# Reading a minibinder interface on a Bdellovibrio DUF1871 protein

The starting design is a 63-residue minibinder that rests its second and third helices against the target, a DUF1871 domain-containing protein from Bdellovibrio (possibly just one domain of it). Every structure and binding verdict here comes from computation, not measurement.

Target sequence: MSDQTGYKEVLENLRRYLQHWDPVGVIPNLIKDGHAPSEYDSYAGPLYTLLASGASEEKVEEHLKQCLKYMGLHYVEKRDRAMAKSLHTYFKNSGF

Starting design: NSRRERRRLVRELRRLVAELARKYPPESPERQQAERTAEVVARQGSMLLIRVMSSAIRRLLAQ

Modelled complex:
Amino acid sequence: MSDQTGYKEVLENLRRYLQHWDPVGVIPNLIKDGHAPSEYDSYAGPLYTLLASGASEEKVEEHLKQCLKYMGLHYVEKRDRAMAKSLHTYFKNSGF
Amino acid sequence: NSRRERRRLVRELRRLVAELARKYPPESPERQQAERTAEVVARQGSMLLIRVMSSAIRRLLAQ
């Protein structure tokens, strides 16, 4: 069927991964204050494009480094390498 | 203007962080996390995030 349907489902899941990652540390408090947990939503599209291009885990890691730089944060190897692996594994297993 | 309001919100956030630091020791995970997040939010965050962080710190102080 439509690429639009598969794209939307994967994009939603990527939003959930980004919310769990939460490197700024704001998502739980946004929720507690009654706000949408949308802080990282603008990162999901570029991340999808990268994963769909067949990017290696290493390229996903480099991409997260750039995202962190834009947020004013430093890369934390244990946390952020684990997130890159999770994203890569998720997309590889999703069949997209 | 919105820049002046943002400065006021940042000043209040920093006051709350200072108050948190008087209540919790430097090695406290709650203090360390709040200090790190507040610094990022104060520099680059929206006014919404600044308000959310101030609320989070007020909740910690109320414990």

From binder helix 2, Thr37 lies against target Val24 and hydrogen-bonds to its backbone, Val40 touches target Val24 and Leu73, and Gln44 hydrogen-bonds to the backbone of target Tyr70. From helix 3, Leu48 meets target His35, Leu49 covers target Val26, Leu30 and Glu39, and Val52 sits against target Asn29, Leu30 and Asp33. Binder Ala56 also touches that asparagine. Binder Arg59 hydrogen-bonds to it and forms a salt bridge with target Asp33, while lying beside the like-charged target Lys32.

All edits are to the binder. Each mutant is built from, and compared with, the best design so far, called the template.

## 1. Positions 37, 56 and 59

Does p.Thr37Ile + p.Ala56Lys + p.Arg59Trp retain, exceed or fall short of the template's predicted binding?

It falls far short, with no reliable placement on the target. Isoleucine lacks the hydroxyl that threonine can offer the backbone of target Val24, tryptophan cannot form a salt bridge with target Asp33, and lysine adds bulk beside target Asn29. Any of these could be responsible.

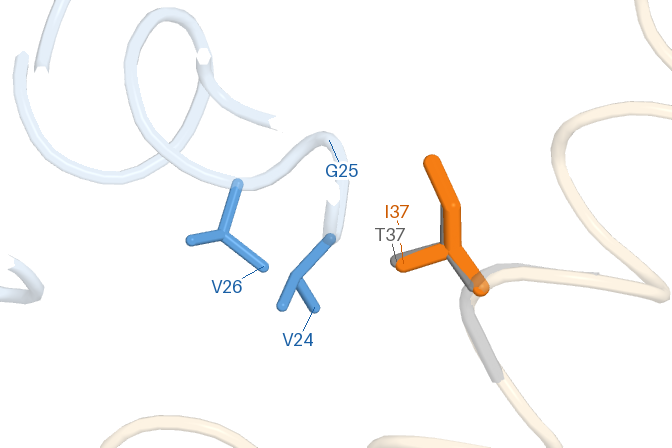
Close-up of p.Thr37Ile on the template's pose, with the old side chain gray, the new one orange, and target Val24, Gly25 and Val26 blue. The close-ups each come from a single predicted structure, whose polar contacts are dashed; some don't hold up in repeat predictions, and the text doesn't count them.

## 2. Positions 24, 44 and 53

Does p.Tyr24Arg + p.Gln44Asn + p.Met53Arg improve predicted binding?

No, it declines steeply, and the docking is uncertain. The shorter asparagine may not reach the backbone of target Tyr70, and Arg53 brings charge to where methionine grazes target Val26 and Asn29. Binder Tyr24, in a loop, has no lasting contact to lose.

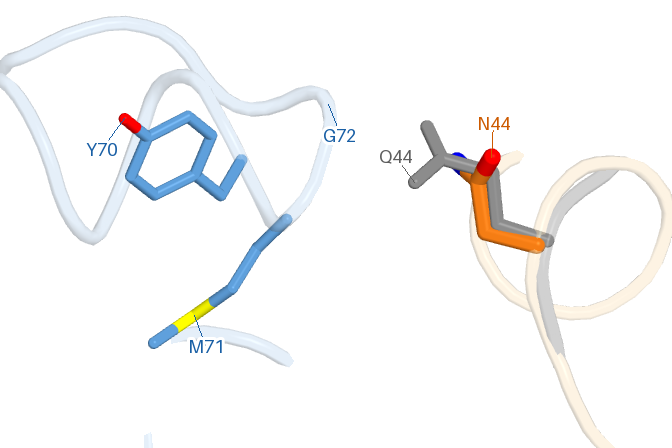
The p.Gln44Asn edit on the template's pose, with target Tyr70, Met71 and Gly72.

## 3. Positions 33, 40 and 55

How should p.Gln33Leu + p.Val40Trp + p.Ser55Arg affect complex formation?

It is predicted to be strongly disfavored, and no convincing arrangement emerges. Tryptophan may be too large for valine's place against target Val24 and Leu73. The other edits also alter the interface's edge, where binder Gln33 (helix 2) brushes target Val24 and Gly25, and binder Ser55 (helix 3) brushes target Asp33.

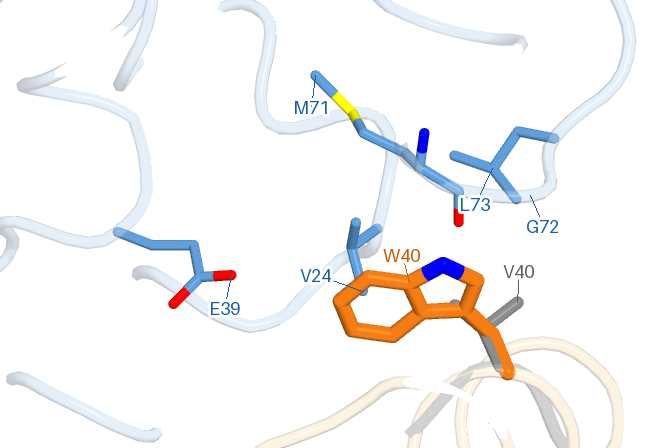
The p.Val40Trp edit on the template's pose, with target Val24, Met71, Gly72 and Leu73.

## 4. Positions 44, 49 and 56

Is p.Gln44Ile + p.Leu49Ile + p.Ala56Ile good or bad for modelled binding?

Bad: predicted affinity drops sharply, leaving no trustworthy complex. Isoleucine branches close to the backbone, so it may not reproduce leucine's fit against target Val26 and Leu30. It also lacks glutamine's hydrogen-bonding amide and could crowd target Asn29 from position 56.

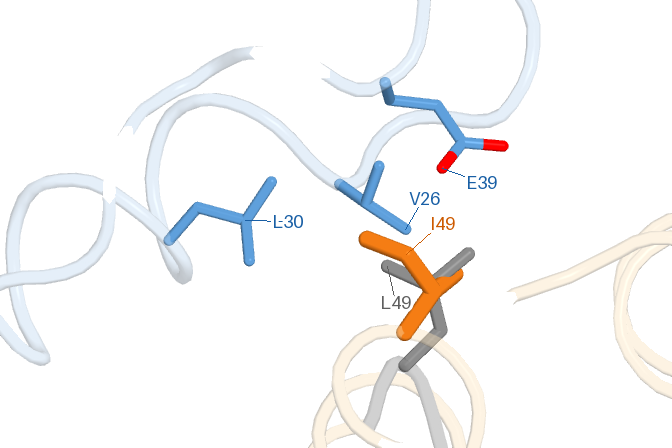
The p.Leu49Ile edit with target Val26, Leu30 and Glu39.

## 5. Positions 2, 24 and 44

Does p.Ser2Pro + p.Tyr24Arg + p.Gln44Arg match, exceed or trail the template in predicted binding?

It exceeds it, and this mutant becomes the template. Arg44 lies against target Gly72 in place of glutamine's hydrogen bond to target Tyr70, and its long, flexible chain may suit that loop. Binder positions 2 (helix 1) and 24 (loop) make no steady contact before or after, though indirect contributions remain possible. In this template, binder Ser55 hydrogen-bonds to target Asp33.

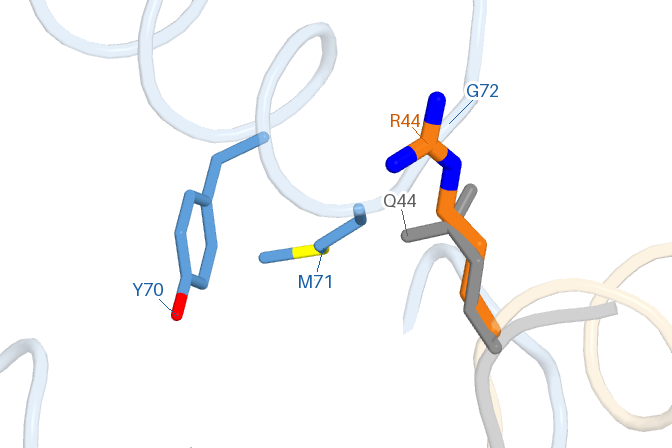
The p.Gln44Arg edit with target Tyr70, Met71 and Gly72.

## 6. Positions 41 and 52

Compared with the template, is p.Val41Ser + p.Val52Tyr expected to bind better?

No, far worse, and its position on the target is unresolved. Binder Val52 fits among target Asn29, Leu30 and Asp33, where a tyrosine ring may lack room. Serine also removes the light nonpolar touch that Val41, on helix 2, gives target Val24 and Val26.

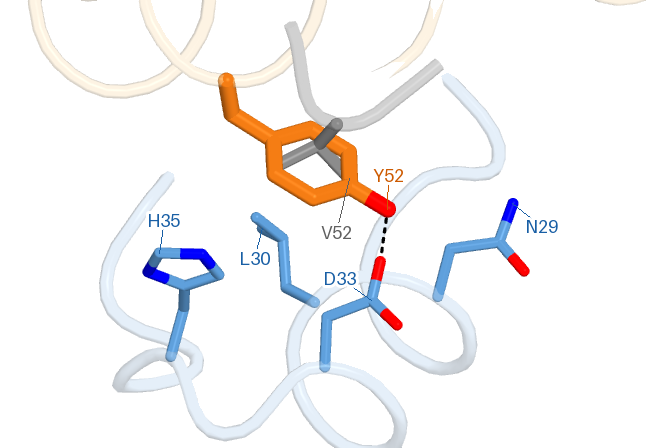
The p.Val52Tyr edit with target Asn29, Leu30, Asp33 and His35.

## 7. Positions 55 and 59

What is the outlook for complex formation with p.Ser55Asp + p.Arg59Lys?

It is predicted to be heavily disfavored, with no dependable binding mode. Aspartate puts a negative charge where serine hydrogen-bonds to target Asp33, inviting repulsion. Lysine keeps the positive charge but lacks arginine's broad guanidinium group, which may be needed to engage target Asn29 and Asp33 together.

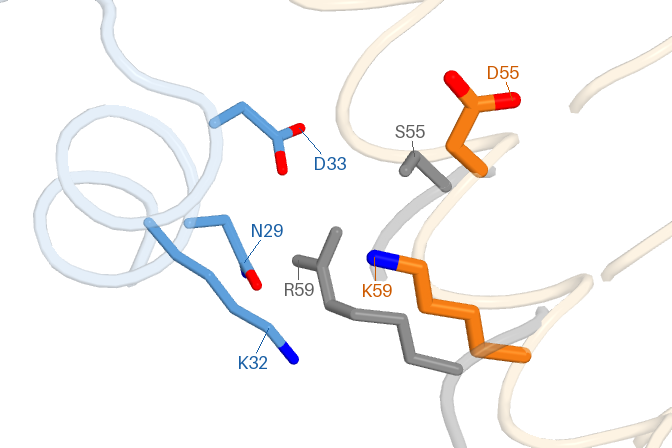
The p.Arg59Lys and p.Ser55Asp edits with target Asn29, Lys32 and Asp33.

## 8. Positions 33, 56 and 59

Does p.Gln33Met + p.Ala56Gly + p.Arg59His help or hurt?

It hurts: computed affinity falls a long way, and the mutant cannot be placed with confidence. Histidine is shorter than arginine and mostly neutral, so losing the salt bridge to target Asp33 is a plausible cause. Glycine also removes the methyl touching target Asn29, while methionine changes a marginal contact with target Val24 and Gly25.

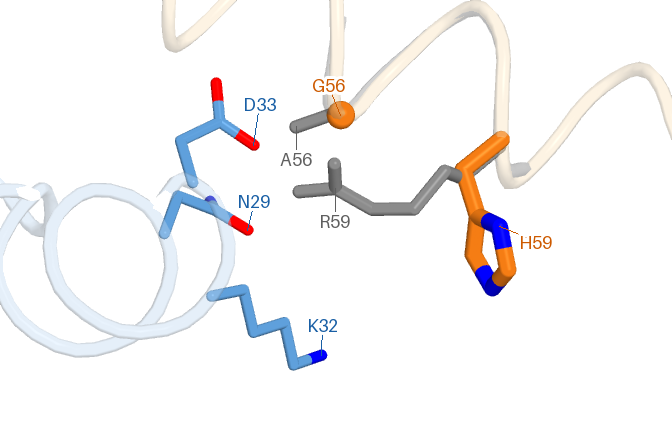
The p.Arg59His and p.Ala56Gly edits on the template's pose, with target Asn29, Lys32 and Asp33.

## 9. Positions 44 and 54

Does p.Arg44Pro + p.Ser54Ala keep, surpass or fall below the template's predicted binding?

It falls far below. Pro44 loses the contact with target Gly72, and position 54, on helix 3, makes no steady contact either way. Binder Met53 settles against target Val26, but binder Thr37 and Val52 lose their packing against target Val24 and Asp33, respectively. Proline lacks a backbone NH and may distort helix 2, which could explain these wider shifts.

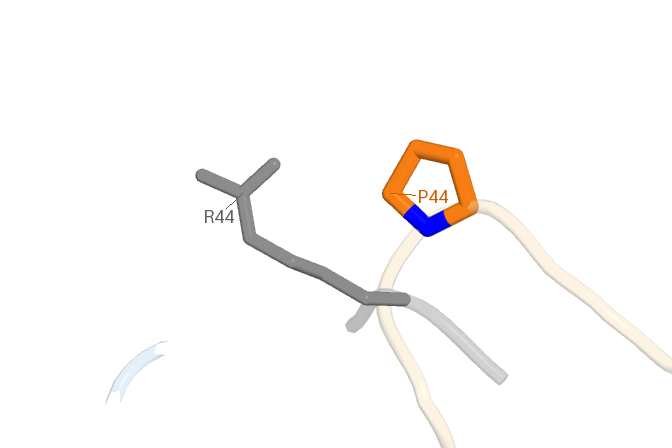
The p.Arg44Pro edit, with the old binder laid onto the new pose and no target residue near enough to draw.

## 10. Positions 41, 44 and 59

Is predicted binding any stronger with p.Val41His + p.Arg44Met + p.Arg59Phe?

No, it is much weaker, and the model finds no clear fit. Phenylalanine can supply neither arginine's hydrogen bond to target Asn29 nor its salt bridge to target Asp33. Histidine adds a polar ring near target Val24 and Val26, and methionine removes the charge beside target Gly72. Their separate effects are unknown.

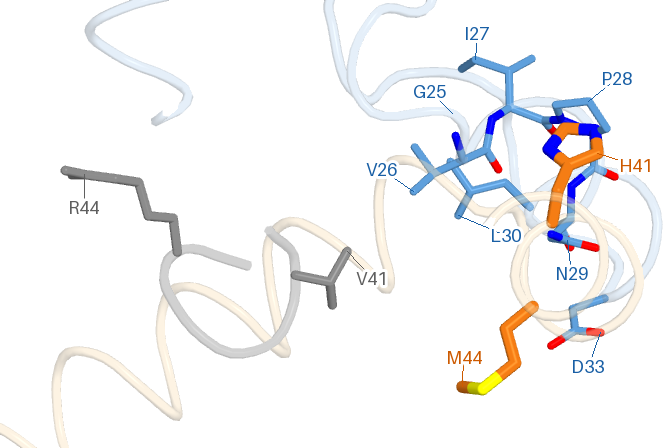
The p.Val41His and p.Arg44Met edits on the template's pose, with target residues including Gly25, Val26, Asn29 and Leu30.

## 11. Positions 44 and 53

What does p.Arg44Leu + p.Met53Gln do to complex formation?

It is predicted to leave it about the same, so the template stays. Leu44 rests on target Met71 instead of Gly72, a reasonable nonpolar pairing, while binder Arg43 gains a hydrogen bond to the backbone of target Gly72. Gln53 still skims target Asn29 but no longer Val26. These exchanges may balance, and they suggest that position 44 need not be charged.

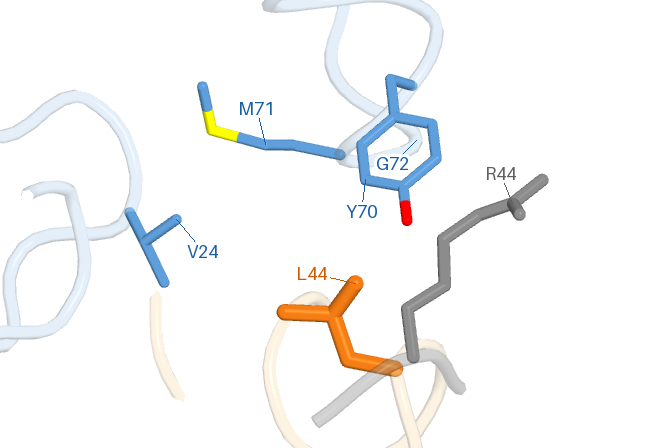
The p.Arg44Leu edit with target Val24, Tyr70, Met71 and Gly72.

## 12. Positions 40, 48 and 49

Is p.Val40Leu + p.Leu48Ala + p.Leu49Gly good or bad for modelled binding?

Bad: expected affinity plunges, and no credible complex forms. Trimming both leucines removes much of the nonpolar surface that covers target His35, Val26 and Leu30, probably leaving a gap. Leu40 also changes the shape presented to target Val24 and Leu73.

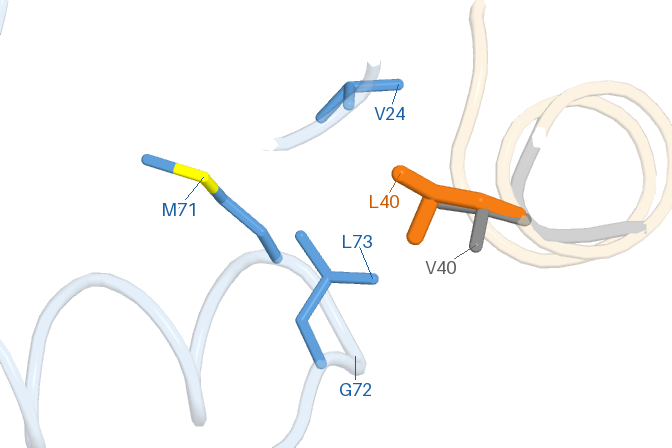
The p.Val40Leu edit on the template's pose, with target Val24, Met71, Gly72 and Leu73.

## 13. Positions 40 and 59

Does p.Val40Arg + p.Arg59Tyr retain, exceed or fall short of the template's predicted binding?

It falls far short, without a well-defined docking. A long, charged side chain replaces valine against the nonpolar target Val24 and Leu73, while a neutral ring replaces the charged partner of target Asp33. Both plausibly mismatch their surroundings.

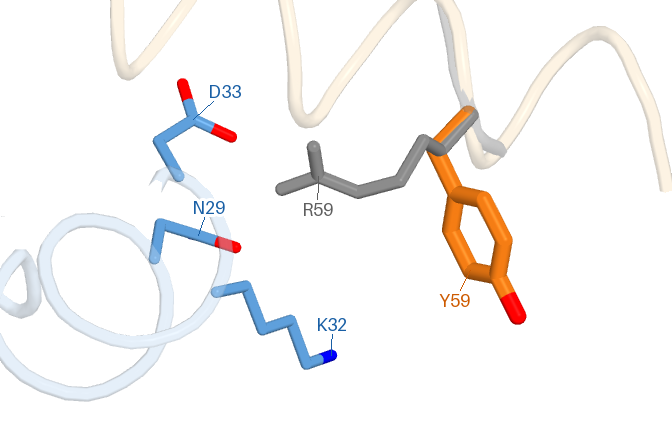
The p.Arg59Tyr edit on the template's pose, with target Asn29, Lys32 and Asp33.

## 14. Positions 37 and 55

Does p.Thr37Glu + p.Ser55Gly improve on the template?

No, predicted binding declines greatly, and the placement is unreliable. Each edit removes a hydroxyl from a hydrogen-bonding position, one facing the backbone of target Val24 and the other target Asp33. Glutamate normally cannot donate such a bond, and glycine has no side chain to offer.

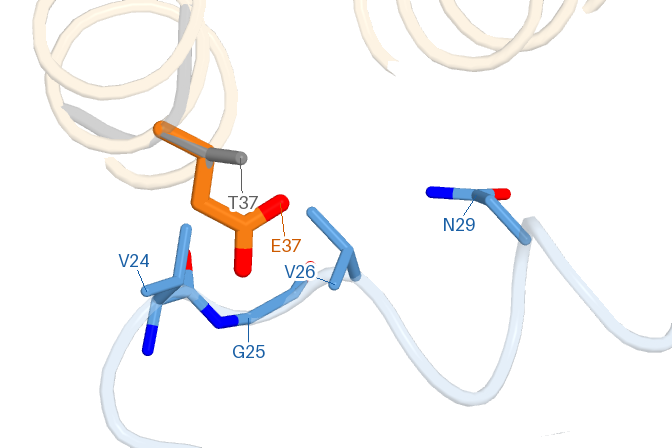
The p.Thr37Glu edit on the template's pose, with target Val24, Gly25, Val26 and Asn29.

## 15. Positions 41, 43 and 48

How should p.Val41Phe + p.Arg43Lys + p.Leu48Val affect complex formation?

It is predicted to be strongly disfavored, with no settled pose. Phenylalanine may crowd target Val24 and Val26, which binder Val41 only brushes, and Val48 may be too short to reach target His35. Lys43, on helix 2, keeps the charge at a slight contact with target Gly72.

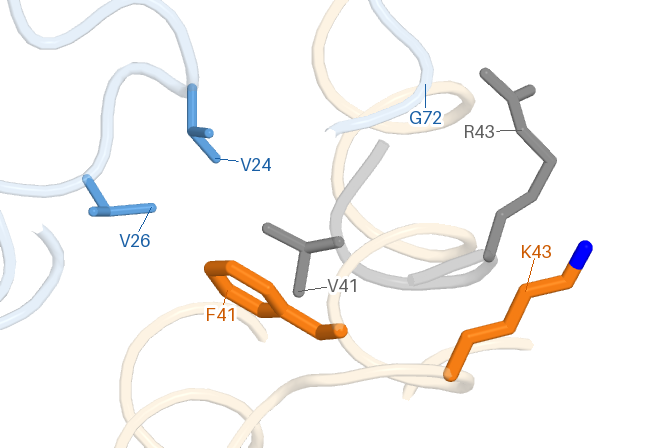
The p.Val41Phe and p.Arg43Lys edits with target Val24, Val26 and Gly72.

## 16. Positions 37 and 54

Does p.Thr37Ile + p.Ser54Ala help or hurt?

It hurts, with a large fall in predicted affinity. Ile37 leans on target Gly25, giving up threonine's packing and backbone hydrogen bond at target Val24. Position 54 stays clear of the target, so the lost threonine contacts are the likelier cause. Still, p.Ser54Ala also appears in mutant 9 and cannot be ruled out.

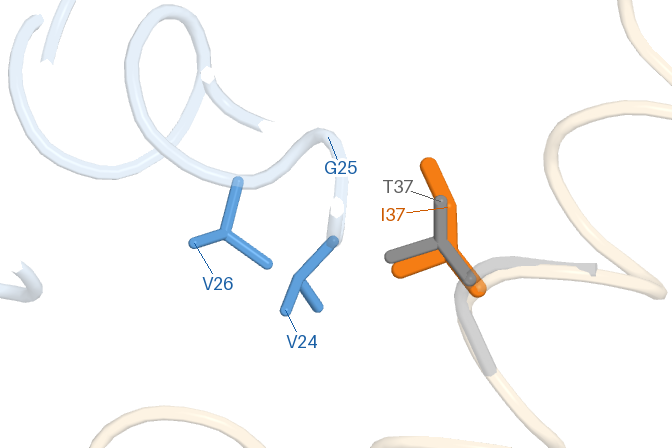
The p.Thr37Ile edit with target Val24, Gly25 and Val26.

## 17. Positions 29 and 56

Does p.Pro29Glu + p.Ala56Gly match, exceed or trail the template in predicted binding?

It exceeds it and becomes the template. Binder position 29, on helix 2, has no steady target contact before or after, and Gly56 only grazes target Asn29, against which alanine packs. These contacts do not explain the gain. Since mutant 8 also carries Gly56, its decline more likely involves its other edits. Binder Met53 rests against target Val26 in this template.

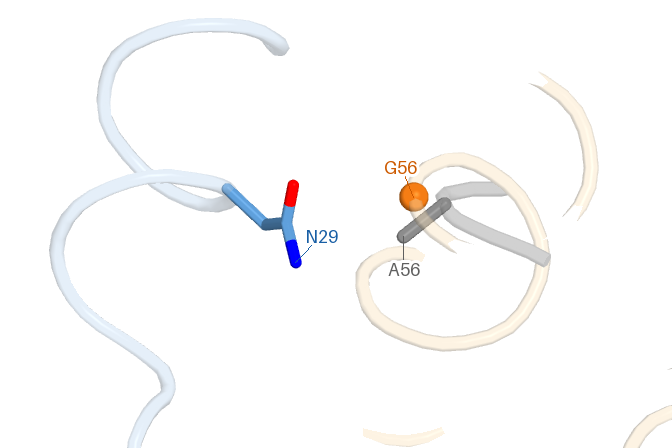
The p.Ala56Gly edit with target Asn29.

## 18. Positions 28 and 53

Compared with the template, is p.Ser28Asp + p.Met53Gln expected to bind better?

No, far worse, and no firm complex is predicted. Binder Ser28 sits in a loop without steady target contact, while glutamine puts a polar amide where methionine meets target Val26. Mutant 11 tolerates Gln53, so either that contact matters more in this template, Asp28 acts indirectly, or the accompanying Leu44 compensates in mutant 11.

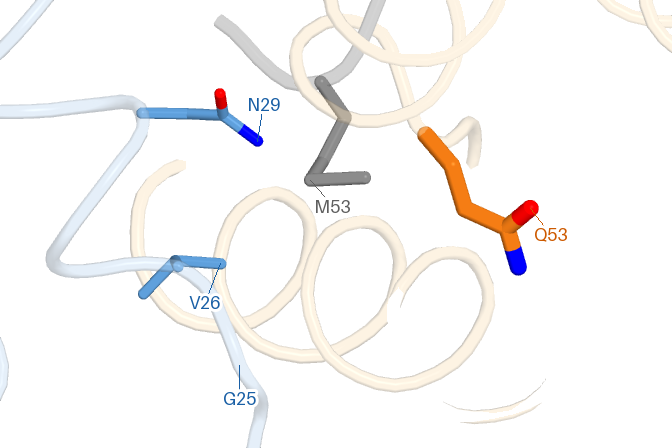
The p.Met53Gln edit on the template's pose, with target Gly25, Val26 and Asn29.

## The best design and what the target wants

Mutant 17 is the best overall, carrying p.Ser2Pro + p.Tyr24Arg + p.Pro29Glu + p.Gln44Arg + p.Ala56Gly. It is predicted to bind far better than the start, with a confidently modelled interface.

Final design: NPRRERRRLVRELRRLVAELARKRPPESEERQQAERTAEVVARRGSMLLIRVMSSGIRRLLAQ

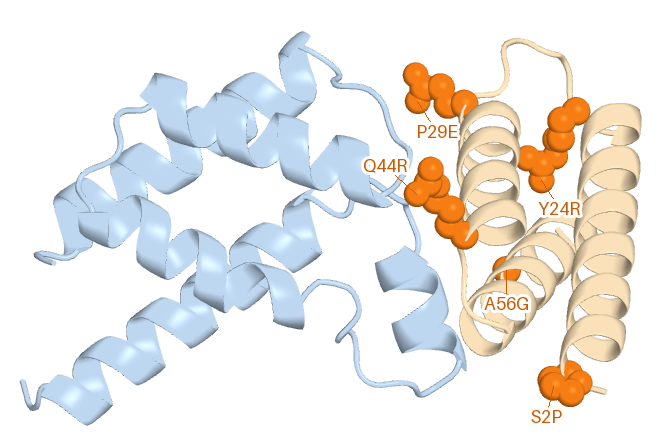
The whole final complex, with the target pale blue, the binder pale orange and the side chains that differ from the start as orange spheres.

The predictions favor a closely fitted nonpolar center: binder Val40 against target Val24 and Leu73, Leu48 against target His35, Leu49 and Met53 over target Val26, and Leu49 and Val52 against target Leu30.

Around it, they favor specific polar partners. Binder Thr37 hydrogen-bonds to the backbone of target Val24, Ser55 to target Asp33, and Arg59 links target Asn29 and Asp33 despite the nearby target Lys32. Binder position 44 is more adaptable. In the final design its arginine touches target Gly72 and hydrogen-bonds to the backbone of target Tyr70, but a leucine-bearing mutant is predicted to hold level. Position 56 is small in every favored design.

The predictions argue against bulky rings at binder positions 40, 41 and 52, shortened side chains at 48 and 49, proline at 44, an acid facing target Asp33, and replacing Thr37 or Arg59. Because every mutant combines edits, these preferences are inferences from recurring patterns and chemistry.